# Mutating a minibinder against a YlxR family protein

Our target is a YlxR family protein from Bacillota. The site is a mostly helical surface, where a nonpolar patch lies among charged side chains. Every structure we discuss is generated by a model, and every binding effect is predicted from those structures rather than measured.

The target sequence: MKKPVVRTCIACRQEKEKKQMLRIVRDKDGNIKLDFTGKASGRGAYICDDPACIEKCVRHKLIGRALNAPVSDEVYEYIAKEYAKSKN

Our starting minibinder, 63 residues long: GYNMSKKLRRRLNRILKKYGVSEALFMVQVMAAVKRDGREPTYEFYKEVLDEFERRLEEDANQ

A model of the two together, with the target as the first chain:
Amino acid sequence: MKKPVVRTCIACRQEKEKKQMLRIVRDKDGNIKLDFTGKASGRGAYICDDPACIEKCVRHKLIGRALNAPVSDEVYEYIAKEYAKSKN
Amino acid sequence: GYNMSKKLRRRLNRILKKYGVSEALFMVQVMAAVKRDGREPTYEFYKEVLDEFERRLEEDANQ
């Protein structure tokens, strides 16, 4: 049997199967976006597909620390908006 | 669907300006509350979420 691929959520710090998570990716140009495909090139951080985790991430600005890169407030607003839109 | 009342909208805008935060944060908190409680989006529901939102922001500012 294949062992499931797990990742640690940057917000709640729990390990969950990668397929249950959203990927935040920093591409080679330094742009940060929500990767709904899982196939975008670049370094990634993972977060639960759960609004409580998204809220914590945006409130405490967790992406910059996770990706070791500066992340503007506009990126966090973009992430929150894209998440809310994806759940409509 | 139910829209947030003008009274609560004005209150939300004042809170956002006071603490320098975006409306997207409130929207995600509403979504979290809907998922947790399964409630219909009534005036009372939005007021409760807004009360908690303001309380959390005030606590963060005092730390």
């Amino acid at each position: 049997m294949k062992k499931p691929v797990v990742r640690t959520c940057i917000a709640c710090r729990q390990e969950k199967e990668k397929k249950q998570m959203l990927r935040i990716v920093r591409d080679k140009d330094g742009n940060i976006k929500l990767d709904f495909t899982g196939k975008a090139s670049g370094r990634g951080a993972y977060i639960c597909d759960d609004p409580a985790c998204i809220e914590k991430c945006v409130r405490h600005k967790l992406i910059g620390r996770a990706l070791n890169a500066p992340v503007s407030d506009e990126v966090y607003e973009y992430i929150a908006k894209e998440y809310a839109k994806s759940k409509n | 669907g139910y829209n947030m009342s003008k009274k609560l909208r004005r209150r939300l805008n004042r809170i956002l300006k006071k603490y320098g935060v975006s409306e997207a944060l409130f929207m995600v908190q509403v979504m979290a509350a809907v998922k947790r409680d399964g409630r219909e989006p009534t005036y009372e529901f939005y007021k409760e979420v807004l009360d908690e939102f303001e309380r959390r922001l005030e606590e963060d500012a005092n730390q």

The binder lays its second helix across the site, with Ala24, Leu25, Val28, Met31, Ala32 and Lys35 facing the target, while its third helix passes the target's Arg59. Each trial makes a mutation in the running best and compares the two.

## V28S

We begin with V28S, which is predicted to bind worse. The binder's Val28 sits in the second helix, against the target's Pro51, Ile54, Glu55 and Ala80. The serine variant cannot be placed reliably, so we can only infer that a small polar group fills this largely nonpolar spot poorly.

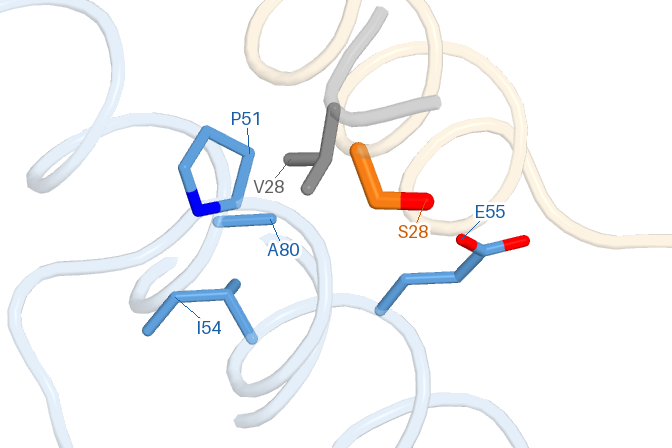
V28S, with the old side chain gray, the new one orange, and target residues Pro51, Ile54, Glu55 and Ala80 blue. Dashes in these pictures mark polar contacts in a single prediction; some don't hold up in repeat predictions, and the text doesn't count them.

## M31Y

One turn along, M31Y is inferior by the score. Methionine lies against the target's Pro51, Tyr83, Ala84 and Lys87, while tyrosine's contacts are uncertain. A rigid ring may be unable to follow the surface as a flexible chain does.

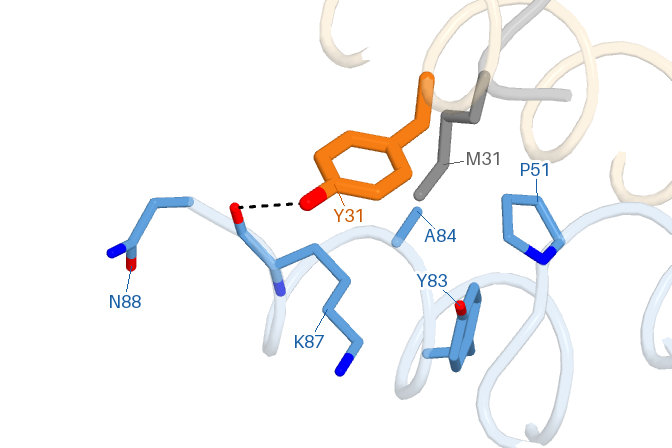
M31Y beside target residues Pro51, Tyr83, Ala84, Lys87 and Asn88.

## A24L

With A24L, the design is predicted to bind worse. Ala24, early in the binder's second helix, meets the target's Ala80. Facing alanines let helices approach closely, so leucine may crowd them, though we have no dependable pose to confirm it.

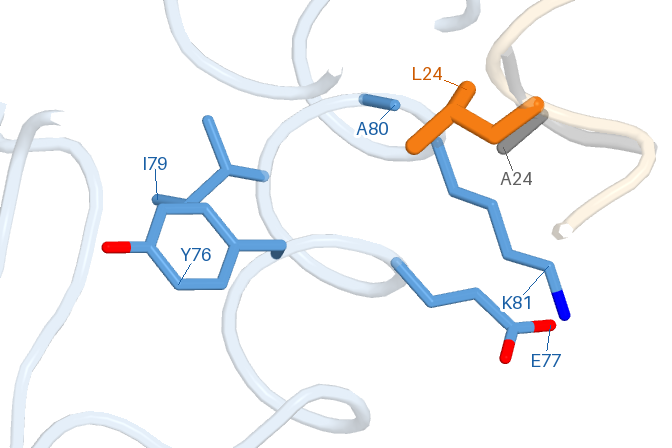
A24L laid onto the earlier design's pose, near target residues Glu77, Ala80 and Lys81.

## K35E

The charge reversal K35E comes out inferior by the score. The binder's Lys35 forms a salt bridge with the target's Asp50 and rests on Pro51. Glutamate's position is unresolved, but it cannot make that bridge and would probably repel the aspartate.

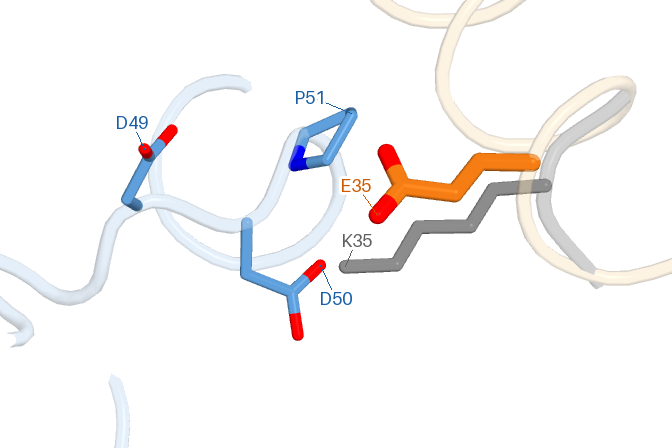
K35E with target residues Asp49, Asp50 and Pro51.

## F53I

In the binder's third helix, F53I is predicted to bind worse. Phe53 has no lasting contact with the target, and the variant has no clear placement, so contacts do not explain this result. Perhaps the ring supports the binder's own fold.

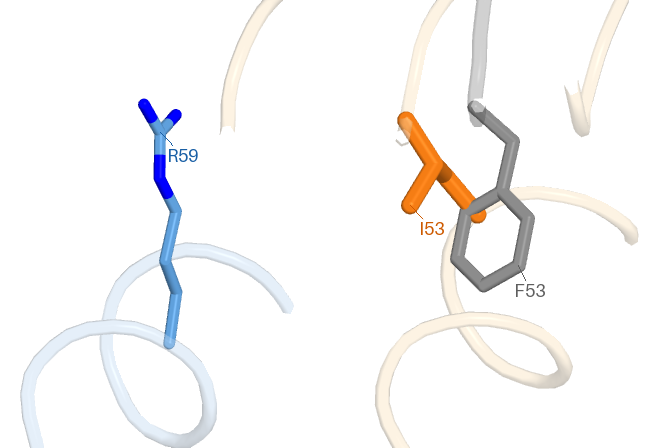
F53I and the target's Arg59.

## F53L

At the same position, F53L is also inferior by the score, again without a trustworthy pose. Leucine suits helices better than isoleucine, so helix preference alone is an unlikely explanation. What both mutations remove is aromatic bulk.

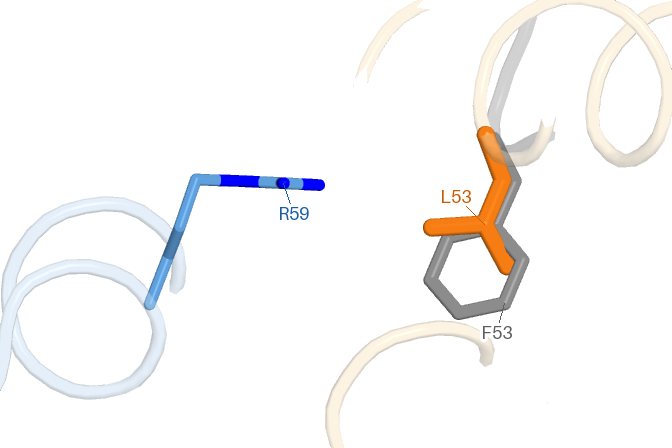
F53L laid onto the earlier design's pose, with the target's Arg59.

## L25G

Next is L25G, and it is predicted to bind worse. The binder's Leu25 leans on the target's Glu55, Val58 and Arg59. We cannot say where the variant sits, but glycine removes that side chain entirely and may also loosen the helix.

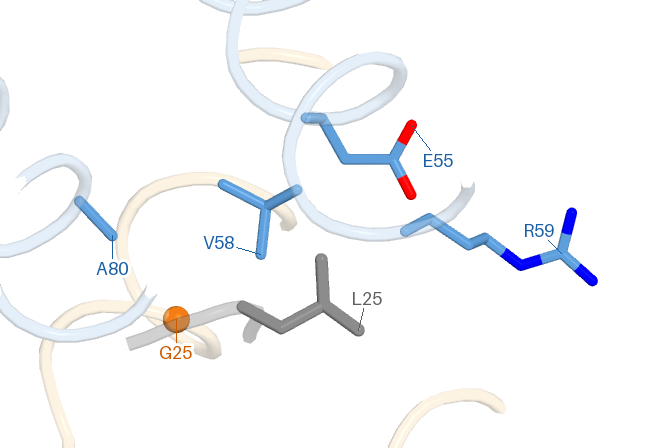
L25G among target residues Glu55, Val58, Arg59 and Ala80.

## A24F

A24F gives a design that is inferior by the score. A large ring replaces the methyl group facing the target's Ala80, and no convincing complex emerges. Taken with leucine, this suggests that there is little spare room here.

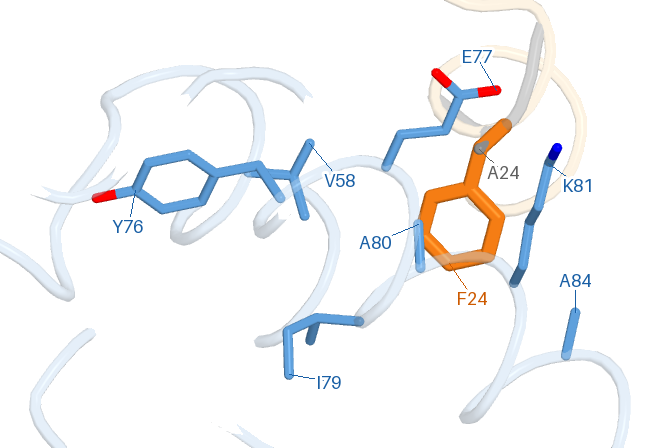
A24F laid onto the earlier design's pose, with target residues including Val58, Glu77, Ala80 and Lys81.

## M31W

M31W is predicted to bind worse, so the starting design is still the running best. Methionine's packing against the target's Pro51, Tyr83, Ala84 and Lys87 gives way to an uncertain arrangement. As with tyrosine, a broad, stiff side chain seems a poor fit.

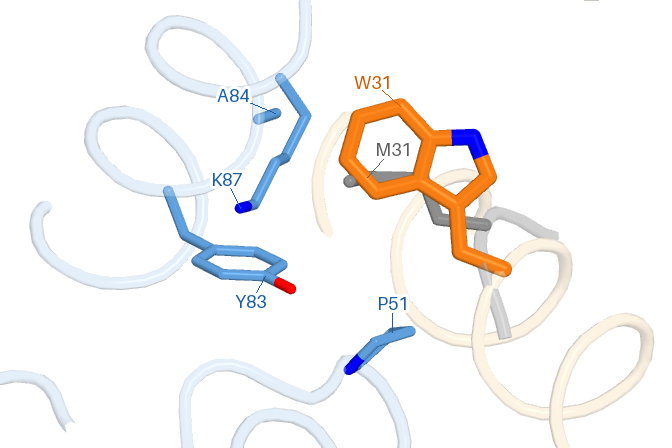
M31W beside target residues Pro51, Tyr83, Ala84 and Lys87.

## Y46L

Y46L is predicted to bind better, and we carry it forward as the running best. Neither tyrosine nor leucine at this third-helix position touches the target consistently, so contacts leave the gain unexplained. Altered packing within the binder is one possibility.

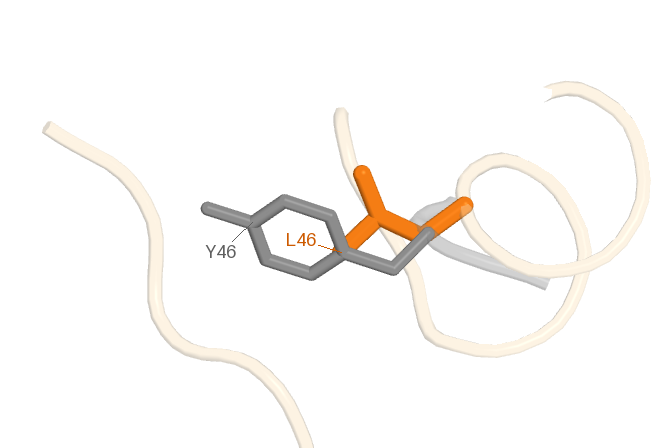
Y46L, with no target residue close enough to be drawn.

## A32D

Added to Y46L, A32D is predicted to bind far worse. In the running best, the binder's Ala32 nestles against the target's Pro51 and Ala52. The variant cannot be positioned with confidence, but pressing a charge against these nonpolar residues would plausibly be costly.

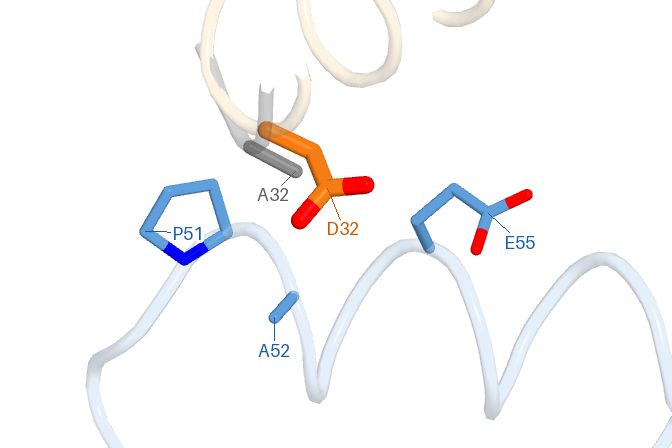
A32D with target residues Pro51, Ala52 and Glu55.

## S22W

By the score, S22W is far inferior to the running best. Ser22, in the loop before the binder's second helix, lies against the target's Glu77. Tryptophan may be too large for this corner, although its contacts remain unknown.

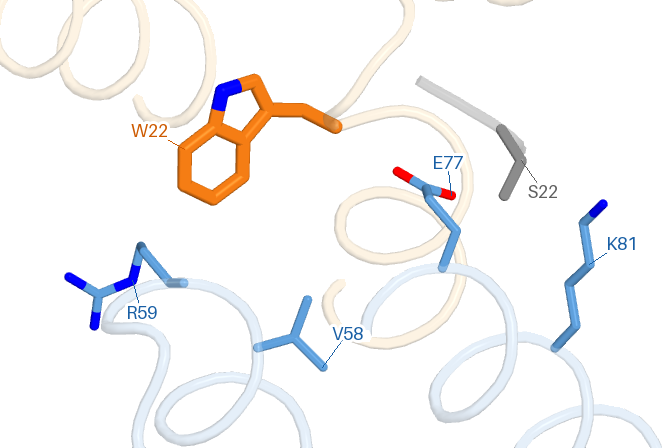
S22W laid onto the earlier design's pose, near target residues Val58, Arg59, Glu77 and Lys81.

## K35T

K35T is predicted to bind worse, and its pose is uncertain. Short, neutral threonine cannot replace lysine's salt bridge to the target's Asp50 and may not reach Pro51. Together with glutamate, it suggests that losing lysine's contacts matters even without added repulsion.

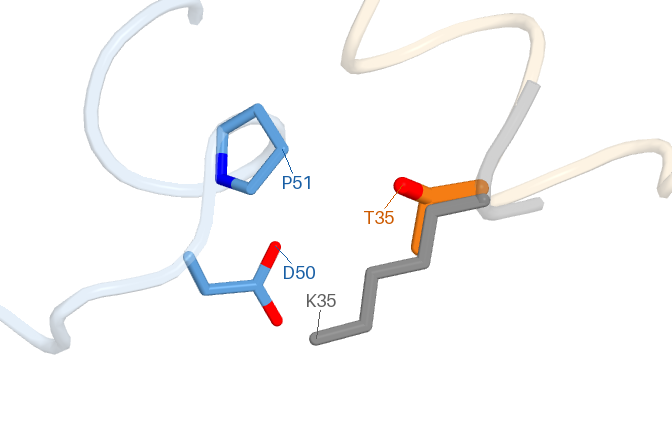
K35T beside target residues Asp50 and Pro51.

## V28T

V28T proves far inferior by the score. Threonine has nearly valine's shape, with a hydroxyl in place of a methyl, yet the fit against the target's Pro51, Ile54, Glu55 and Ala80 is no longer reliably modelled. Serine and threonine both point to polarity as the likely problem.

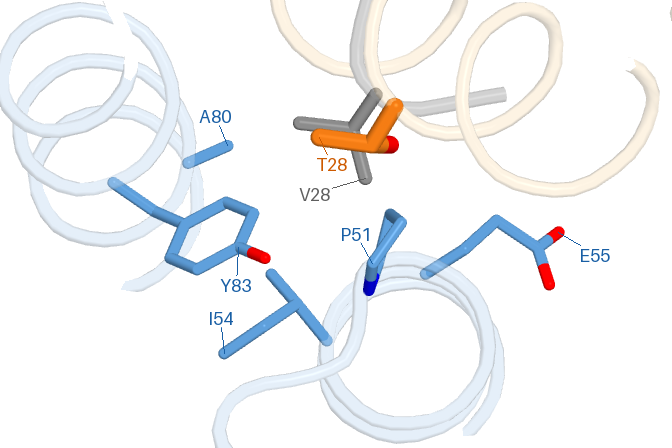
V28T among target residues Pro51, Ile54, Glu55, Ala80 and Tyr83.

## A32R

With A32R, the design is predicted to bind worse. Alanine's contact with the target's Pro51 and Ala52 is replaced by no well-defined arrangement. Since either charge loses ground here, this position probably favors something small and nonpolar.

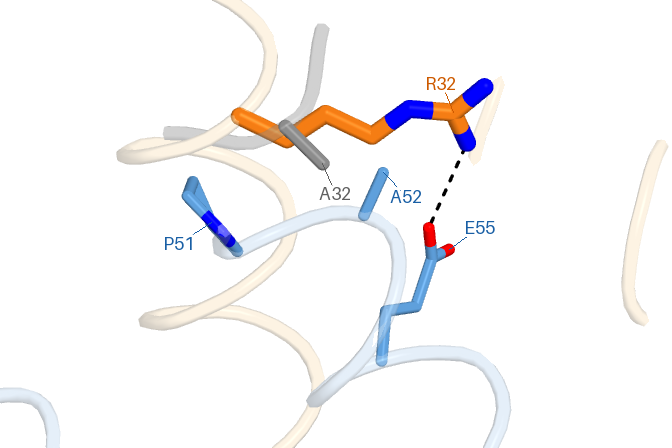
A32R with target residues Pro51, Ala52 and Glu55.

## Q29A

Q29A is predicted to bind far better, making Y46L+Q29A the running best. Gln29, in the binder's second helix, only grazes the target's Glu55, and so does alanine. The contacts therefore do not account for so large a gain. Alanine may steady the helix or let its neighbors settle closer to the target.

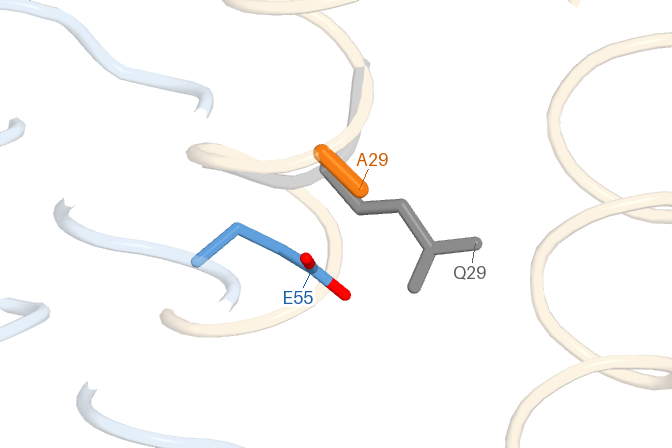
Q29A and the target's Glu55.

## R56N

R56N is superior by the score and joins the running best. Before the mutation, Arg56 in the binder's third helix forms a salt bridge with the target's Glu55, but also presses against the positively charged Arg59. Asparagine gives up the bridge and keeps the Arg59 contact. We can infer that relieving the repulsion outweighs losing the bridge.

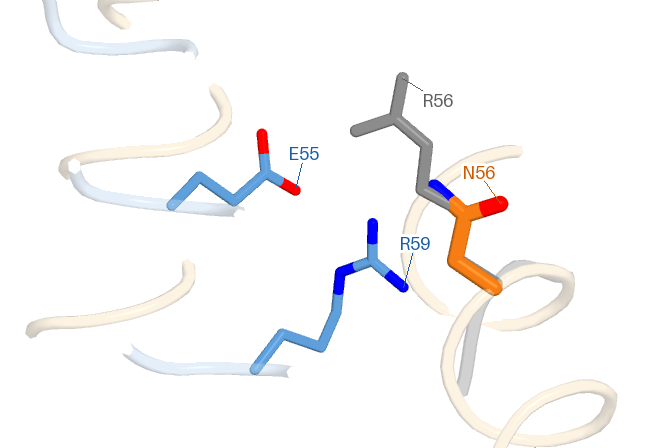
R56N with target residues Glu55 and Arg59.

## Y46L+Q29A+R56N

The overall best design carries Y46L+Q29A+R56N. It is predicted to bind far better than the start, and its interface is modelled with confidence.

Its sequence: GYNMSKKLRRRLNRILKKYGVSEALFMVAVMAAVKRDGREPTYEFLKEVLDEFERNLEEDANQ

In this model, the binder's Ala29 rests against the target's Glu55. The binder's Asn56 and Leu57 both meet the target's Arg59, while its Asp60 forms a salt bridge with that arginine and a hydrogen bond with the target's His60.

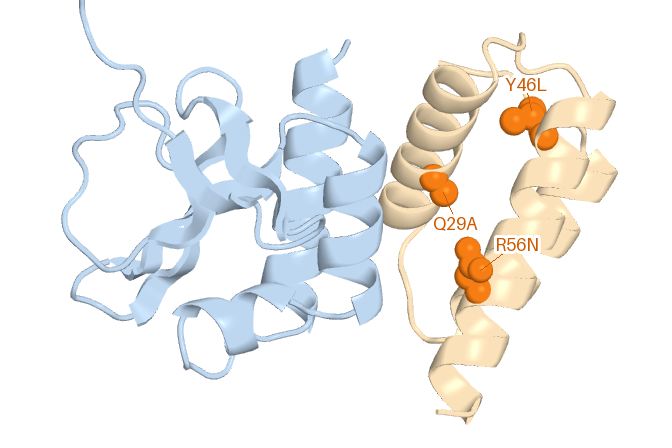
The whole final complex, with the target pale blue, the binder pale orange, and side chains that differ from the start as orange spheres.

So what does this target want from a binder? The predictions favor a closely fitting helix, with nonpolar valine at binder position 28, leucine at 25 and flexible methionine at 31. Around these they favor small side chains: alanine at 24, 29 and 32, and serine at 22. At the edges they favor lysine at 35, opposite the target's Asp50, and neutral asparagine at 56, beside the target's Arg59. The binder's Asp60 complements that arginine too, although no trial tests it. Away from the interface, leucine is preferred to tyrosine at 46, and phenylalanine is worth keeping at 53.

The same predictions argue against a hydroxyl at 28, glycine at 25, aromatic rings at 31 and bulk at 22 or 24. They also disfavor either charge at 32, losing the salt bridge at 35, and placing a positive side chain next to the target's Arg59.